# A minibinder against an ABC transporter ATP-binding protein

The binder covers a patch of a Finegoldia ABC transporter ATP-binding protein where a largely nonpolar loop runs beside helices rich in charged residues. Every structure here is modeled, so each effect on binding is a prediction, not a measurement.

Target sequence: MEILKIQNLSKSYLINKDRKNEVLKDVNLTVNENDYIAIVGASGAGKSTLLNVILGFLNYDEGSVKVFSNEVKEFTDEEISDLRSKKISFVPQDLIVFPALTVEENLEMKAEISGVDDFDYEKFIKKYDMEELLELNSAKNLSGGEIKKLMILRALINEPELLILDEPTANLDEEYVDKFLDLLDELNKKMTIICVTHDSRLKNRAKKVYKLSGKNLS

Starting binder, 91 residues: MKRFDLREARKEAEDFHELAKKDNDQFRDLIDETGEEDRRLRRAFERAEDLIDEFKDLMDTDDDDEEFARKFRRILREYRDVMKIIFRRLI

Co-folded model of the target and the binder:
């Protein structure tokens, strides 16, 4: 089953009334159920633009983008938000938690948004070997690595069909990287994974690797 | 919920206010980039800003500790509900 189908996708930004900056041109990609994809490319090659189009955060100029057999640009804001809270989970590169909420509240908020009943916060954290988070009440004191771990945990609460990760090993403690990559291998038995990365360790784990270069995906 | 104690409610409110202002600044940039067309998101953000102002006003009242804690607990509950809307539509 095709989870994602991209056909002849093009995206440009206007520089001025006479000139455009093409970021994506004639991009094609098919992602099937249980695929494990790595998208590599230089900084500024359009990797984040591509993810934002897939996630419905950004419109596109030409082509077709279908997620779960539905054209992304035809979703209402509510429909695409619902998809991102249930079938899709996204781990952005930016370190985003709510420091005004506790660690537990950050996770429980996602469980509520996703309609996950009977969420056991302590059991969930221990399952992923992140017990150091149990000792913290407030999210304000987390290191960058701890924030990244919390964001990864938060994304797993809804048990998505499609997990999208933007540079997930960036800011992650080196001692945890191998465990995290082993976790992605286990998760891929149940879900489709798309990663944007420059980390060769993740690239070497992925089942399919695509390069975004010259505004095109190969 | 054991998040706060009546004897420490005022300290917790001050900590929350400072952190909520940081959250607000972070999301302002994101909303300006993506959320201008989303009326529900804009309304949620505006409500978050109003709640931050309510926290500031609460810190300046002469309410007793029990009344202060009751008001703070209401504001916290509403702030959390607003953050769910913002998260769901931006992340």
């Amino acid at each position: 089953m095709e989870i994602l189908k991209i056909q002849n996708l093009s995206k440009s930004y206007l520089i001025n009334k006479d000139r455009k900056n093409e970021v994506l041109k004639d991009v094609n990609l098919t992602v099937n159920e249980n695929d494990y994809i790595a998208i590599v490319g230089a900084s500024g090659a359009g990797k984040s633009t591509l993810l934002n189009v897939i996630l419905g955060f950004l419109n596109y100029d030409e082509g077709s983008v279908k997620v779960f057999s539905n054209e992304v640009k035809e979703f209402t804001d509510e429909e695409i938000s619902d998809l991102r809270s249930k079938k899709i989970s996204f781990v952005p590169q930016d370190l985003i938690v709510f420091p005004a909420l506790t660690v537990e509240e950050n996770l429980e908020m996602k469980a509520e948004i996703s309609g996950v009943d009977d969420f056991d916060y302590e059991k969930f954290i221990k399952k992923y070997d992140m017990e150091e988070l149990l000792e913290l009440n407030s999210a304000k004191n987390l290191s960058g690595g701890e924030i990244k771990k919390l964001m990864i945990l938060r994304a797993l609460i809804n048990e998505p069909e499609l997990l999208i990760l933007d540079e997930p090993t960036a800011n992650l403690d080196e001692e945890y990287v191998d465990k995290f990559l082993d976790l992605l291998d286990e998760l891929n038995k149940k879900m489709t994974i798309i990663c944007v990365t420059h980390d060769s360790r993740l690239k070497n784990r992925a089942k399919k690797v695509y390069k975004l270069s010259g505004k095109n995906l190969s | 919920m054991k998040r706060f104690d009546l004897r420490e409610a005022r300290k917790e409110a001050e900590d929350f206010h400072e952190l909520a202002k940081k959250d607000n600044d972070q999301f302002r940039d994101l909303i300006d980039e993506t959320g201008e067309e989303d009326r529900r998101l804009r309304r949620a953000f505006e409500r978050a800003e109003d709640l931050i102002d309510e926290f500031k006003d609460l810190m300046d009242t002469d309410d007793d500790d029990e009344e202060f804690a009751r008001k703070f607990r209401r504001i916290l509950r509403e702030y959390r509900d607003v953050m769910k809307i913002i998260f769901r539509r931006l992340i």

The binder's first and third helices make most of the contacts. Each mutant is compared with the parent, the best design so far.

## Arg3Asn + Gln26Asn + Leu90Tyr

What is the predicted binding outcome of these swaps? A reduction. Binder Arg3, in the N-terminal loop, loses its salt bridge to target Glu105, and the shortened residue 26 no longer grazes the target loop. Tyr90 gains packing on target Phe57, apparently too little to compensate.

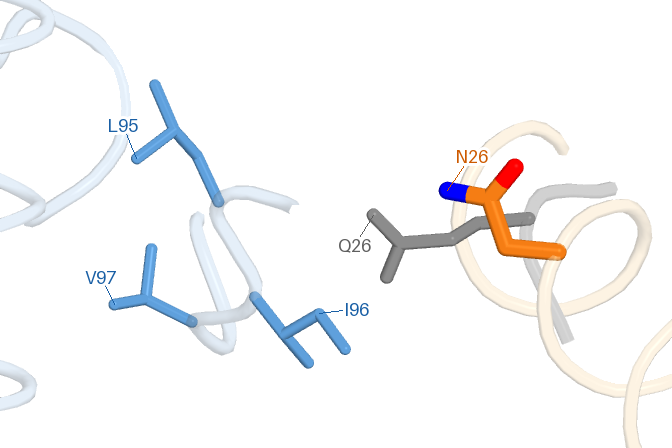
Gln26Asn beside target Leu95, Ile96 and Val97, with the old side chain gray, the new one orange and target residues blue. Here and below, any dashes link polar atoms that lie close in one sampled model; some don't hold up in repeat predictions, and the text doesn't count them.

## Ala20Pro + Tyr79Phe

Is this pair harmful or helpful to the complex? Very harmful, by prediction. Phe79 packs against target Ala100, which the tyrosine only brushed, while Pro20 loses alanine's light touch there. Proline lacks a backbone NH and may distort the first helix.

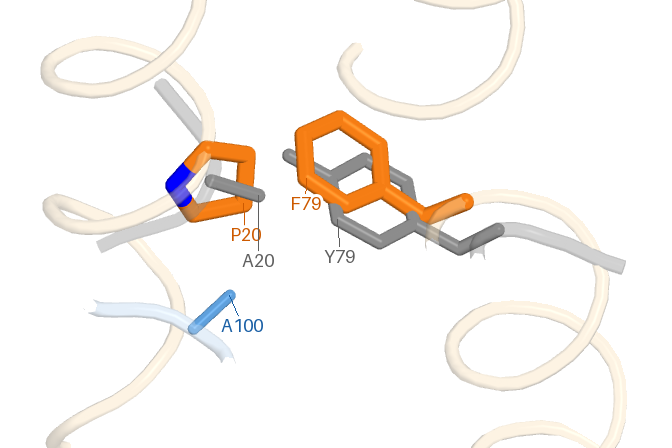
Tyr79Phe and Ala20Pro near target Ala100.

## Asp15Leu + Ala20Asn + Leu90Phe

Do these swaps affect binding? They seem to: predicted binding weakens sharply. The mutant cannot be placed reliably on the target, so its contacts are unknown. Leucine cannot replace Asp15's salt bridge to target Lys140, though the larger residues at 20 and 90 could also be responsible.

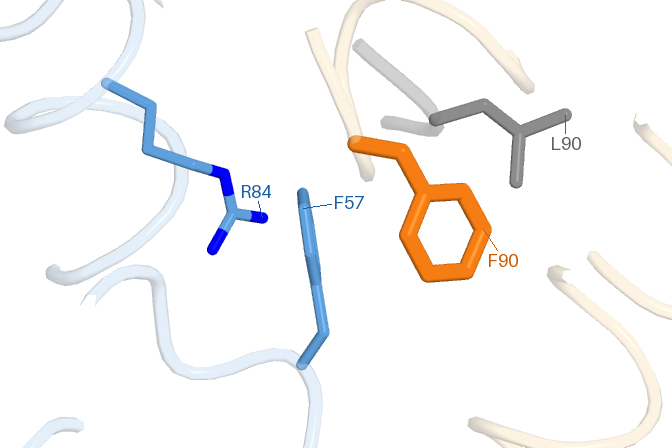
Leu90Phe near target Phe57 and Arg84.

## Met1His + Arg88Thr + Ile91Met

How does this mutant bind compared with the parent? About the same, in the model. Thr88 gives up salt bridges to target Glu78 and Asp82, but stays against Ile113 and hydrogen-bonds to the backbone of target Arg84. Met91 packs on Pro92 instead of Ile96, and His1 makes no lasting contact. Gains and losses may cancel.

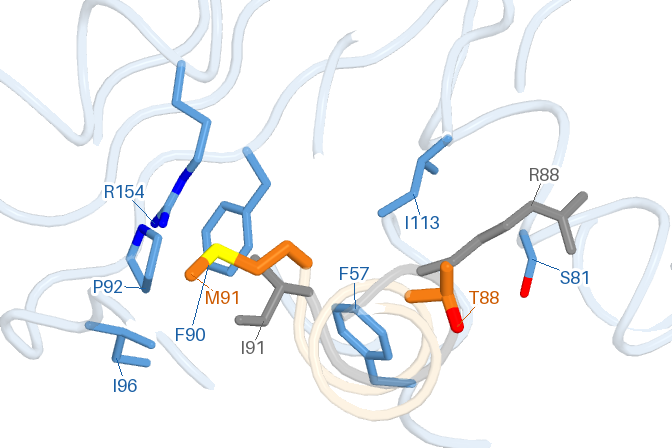
Arg88Thr and Ile91Met with target Ser81, Pro92, Ile96 and Ile113.

## Met1Gln + Asp23Trp

Would the binder bind better or worse after these swaps? Worse, the prediction suggests. Residue 23 trades target Pro99 for Ile96 and Phe98, and Gln1 loses a faint touch on Glu105. The bulky indole may displace its neighbors, since binder Phe27 leaves Phe98 and Leu19 leaves Ala100.

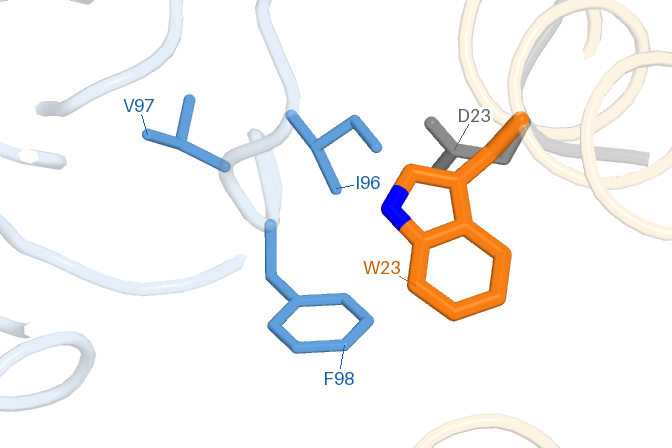
Asp23Trp by target Ile96, Val97 and Phe98, with the old binder laid onto the new pose.

## Phe16Tyr + Asp38Glu

Does this pair favor or disfavor binding? It is expected to disfavor it. Tyr16 still packs on target Ala100, and Glu38 still faces the like-charged Asp77. Binder Ile91 slips off target Ile96, but the contacts offer no clear explanation.

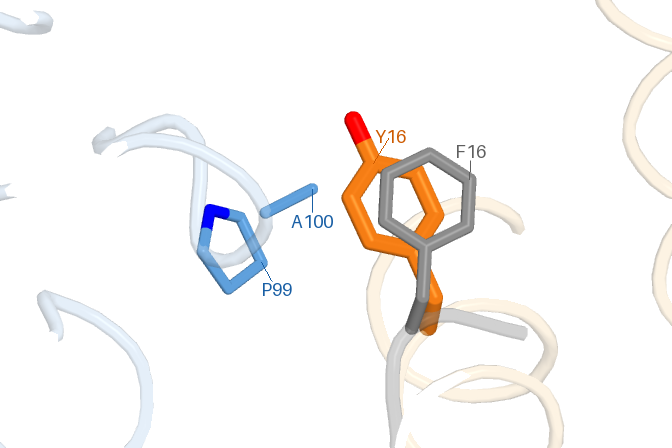
Phe16Tyr by target Pro99 and Ala100, with the old binder laid onto the new pose.

## Asp23Glu + Phe87Val + Arg88Gln

What do these swaps do to predicted binding? They reduce it. Val87, in the third helix, keeps target Phe98, Met109 and Ile113 but no longer reaches Lys110 or Arg154, and Gln88 loses arginine's salt bridges. These losses may outweigh Glu23's new hydrogen bond to the target's Ala100 backbone.

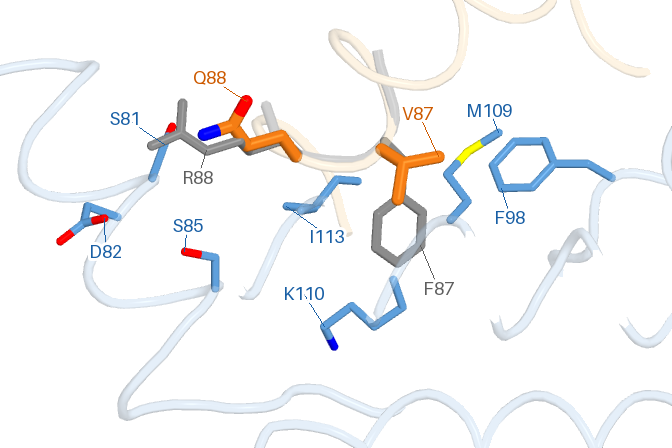
Phe87Val and Arg88Gln among target Asp82, Phe98, Met109 and Ile113.

## Gln26Trp + Lys84Arg + Arg88Ile

Is this combination harmful or helpful? The model finds it very harmful. Arg84 keeps the salt bridge to target Glu112 but loses lysine's packing on Met109 and Ile113. Ile88 cannot pair with Glu78 or Asp82. Trp26 reaches target Ile96 as binder Phe27 leaves it, perhaps another case of crowding at this loop.

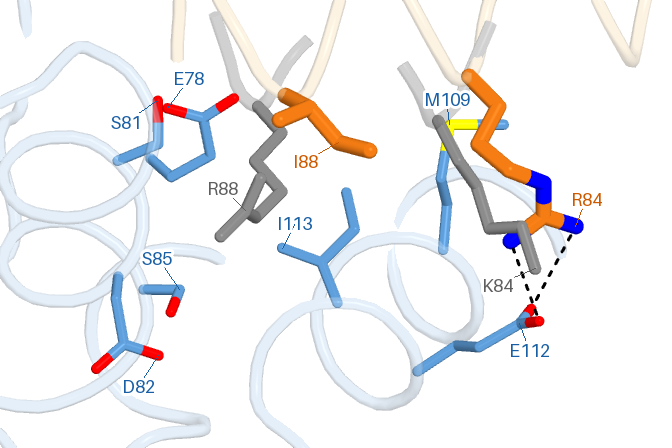
Arg88Ile and Lys84Arg near target Glu78, Asp82, Met109, Glu112 and Ile113.

## Leu19Met + Lys84His

Does this pair change how the binder holds the target? Apparently so: predicted binding weakens. Met19 keeps target Pro99 but loses Ala100 and Lys140. His84 keeps Ile113 but loses Met109 and the Glu112 salt bridge, probably because it lacks lysine's reach and dependable charge.

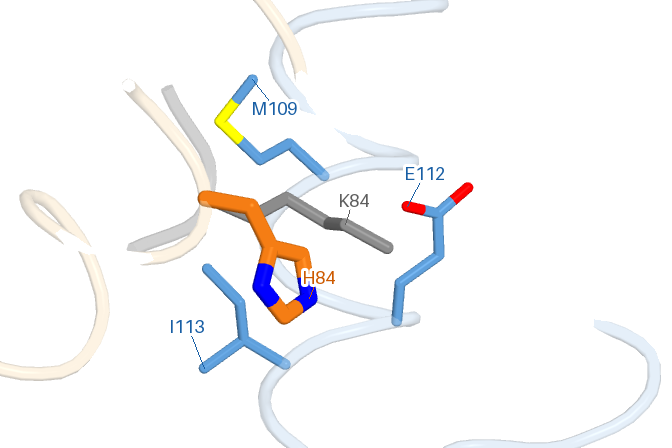
Lys84His beside target Met109, Glu112 and Ile113.

## Phe87Leu + Arg89Tyr

How does this mutant compare with the parent? It is predicted to bind far more tightly, and becomes the new parent. Yet Leu87 retains only target Phe98 and Ile113, and Tyr89 trades a salt bridge with Glu78 for a light touch on Phe57. Elsewhere, binder Arg3 gains target Thr102, Tyr79 gains Leu101, and Arg88 hydrogen-bonds to the backbone of target Arg84. Leucine may let the helix seat better, but neither swap is tested alone.

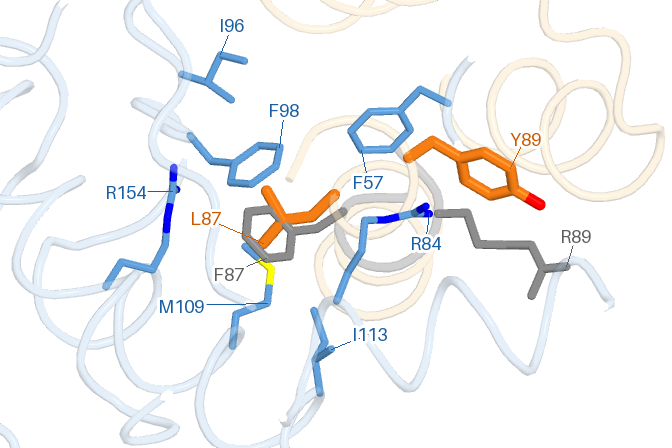
Phe87Leu and Arg89Tyr with target Phe57, Phe98, Met109 and Ile113.

## Tyr79Ile + Arg80Tyr + Leu90Ala

Would binding be better or worse with these swaps? Far worse, as modeled. Tyr80, where arginine lay against target Leu101 and Glu105, packs on Leu101, Met109 and Glu112 and hydrogen-bonds to Glu112. However, Ile79 loses Leu101 and Ala90 loses Ile96, so shrinking those side chains plausibly costs more than Tyr80 adds.

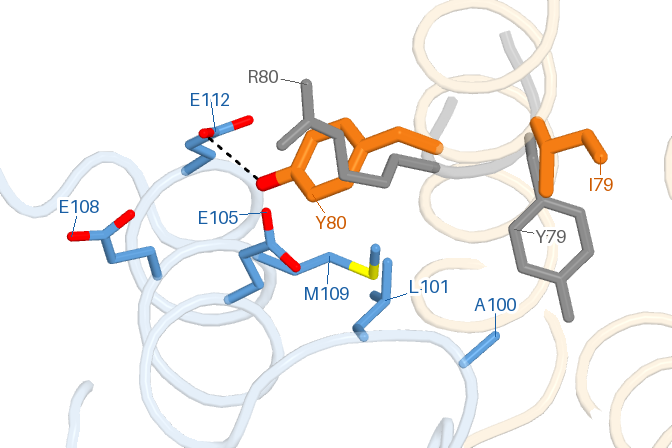
Arg80Tyr and Tyr79Ile near target Leu101, Glu105, Met109 and Glu112.

## Asp23Asn + Thr34Arg + Arg80Tyr

Do these swaps favor or disfavor binding? They are predicted to favor it, and all are carried into the new parent. Asn23 stays on target Pro99 and adds a hydrogen bond to the Val97 backbone, which an amide can donate and a carboxylate cannot. Arg34 packs on Phe57 as threonine did. Tyr80, now with Tyr79 and Leu90 intact, lies along target Glu105, Met109 and Glu112, hydrogen-bonding to Glu112 and the Met109 backbone. The credit cannot be divided.

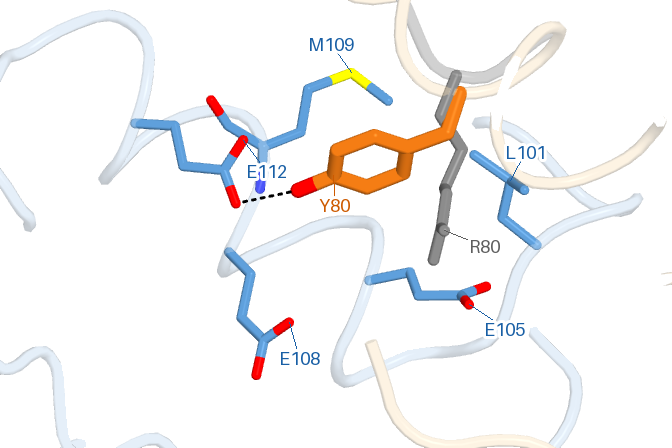
Arg80Tyr with target Glu105, Met109 and Glu112.

## Phe16Leu + Asp38Lys + Tyr80Asn

What is the expected binding outcome here? A large reduction. Lys38 turns the like-charge pairing with target Asp77 into a salt bridge, and Leu16 still meets Ala100. But Asn80 packs only on Leu101, giving up tyrosine's hydrogen bonds and broad packing, which is the likeliest cost.

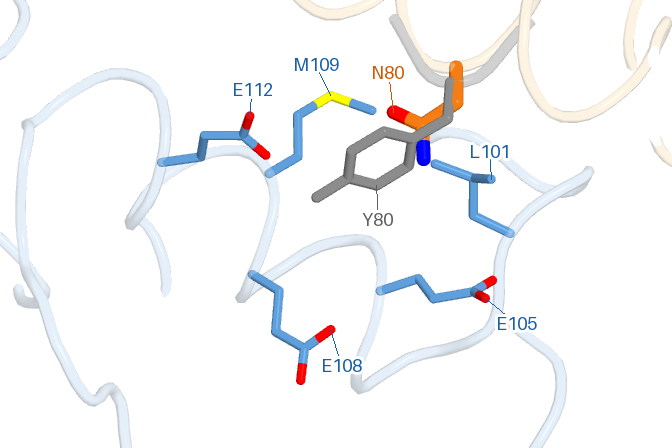
Tyr80Asn near target Leu101, Glu105, Met109 and Glu112.

## Arg3Gln + Glu12Asp + Tyr89His

Are these swaps harmful or helpful? Harmful, the model indicates. Gln3 loses arginine's salt bridge to target Glu105, its packing on Thr102 and its hydrogen bond to the Ala100 backbone. Residues 12 and 89 are marginal contacts to begin with, so suspicion falls on position 3, although binder Asn23 and Gln26 also lose their hydrogen bonds to the target backbone.

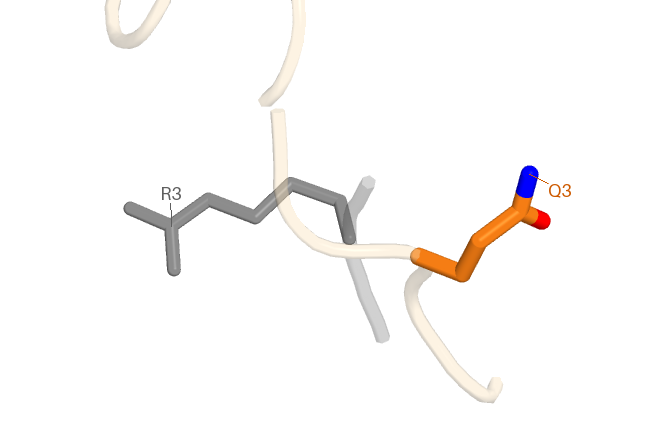
Arg3Gln, with the old binder laid onto the new pose and no target residue near enough to draw.

## Lys2Trp + Tyr80Asn + Ile91Val

Does this combination affect binding? It seems to: predicted binding falls steeply. Asn80 again retreats to target Leu101, and the shorter Val91 loses isoleucine's packing on Phe90 and Pro92. Residue 2 makes no stable contact either way, though neighboring Arg3 loses its salt bridge. The repeated drop with Asn80 suggests that tyrosine matters here.

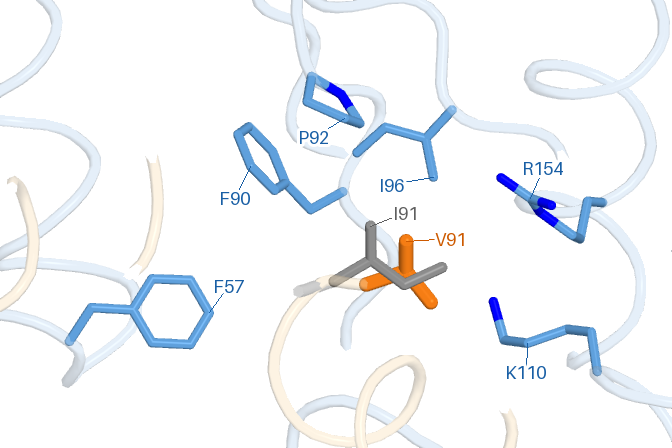
Ile91Val near target Phe90, Pro92 and Lys110.

## What this target wants

The best design carries Asp23Asn + Thr34Arg + Arg80Tyr + Phe87Leu + Arg89Tyr. It is predicted to bind far better than the start, with a confidently modeled interface.

Its sequence: MKRFDLREARKEAEDFHELAKKNNDQFRDLIDERGEEDRRLRRAFERAEDLIDEFKDLMDTDDDDEEFARKFRRILREYYDVMKIILRYLI

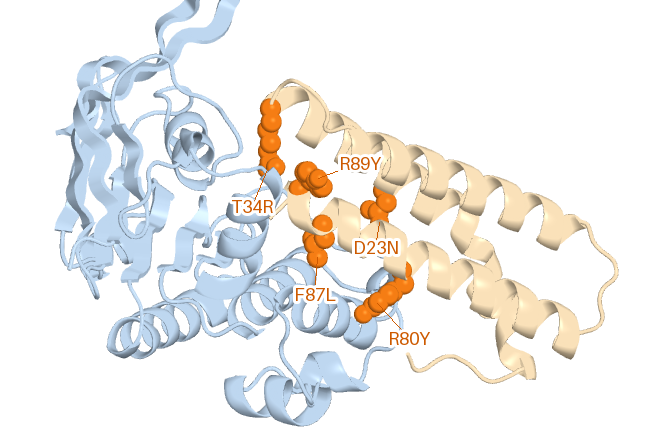
The final complex, with the target pale blue, the binder pale orange and side chains that differ from the start as orange spheres.

Because swaps come in groups, each preference is an inference. The predictions favor nonpolar cover for the target loop from Ile96 to Leu101, supplied by binder Phe16, Leu19, Phe27, Tyr79, Met83 and Leu90, with a compact amide at 23 to bond to the backbone. Against target Met109, Glu112 and Ile113, they favor side chains that combine packing with a polar tip, Tyr80 and Lys84, alongside a mid-sized leucine at 87.

At the edges, they favor keeping binder Arg3 opposite Glu105 and Asp15 opposite Lys140. The salt bridges of Arg88 look more negotiable, and pairing residue 38 with Asp77 does not rescue a mutant lacking Tyr80. The predictions disfavor proline or asparagine at 20, tryptophan at 23 or 26, a neutral amide at 3, asparagine at 80, and shrinking 79 or 90.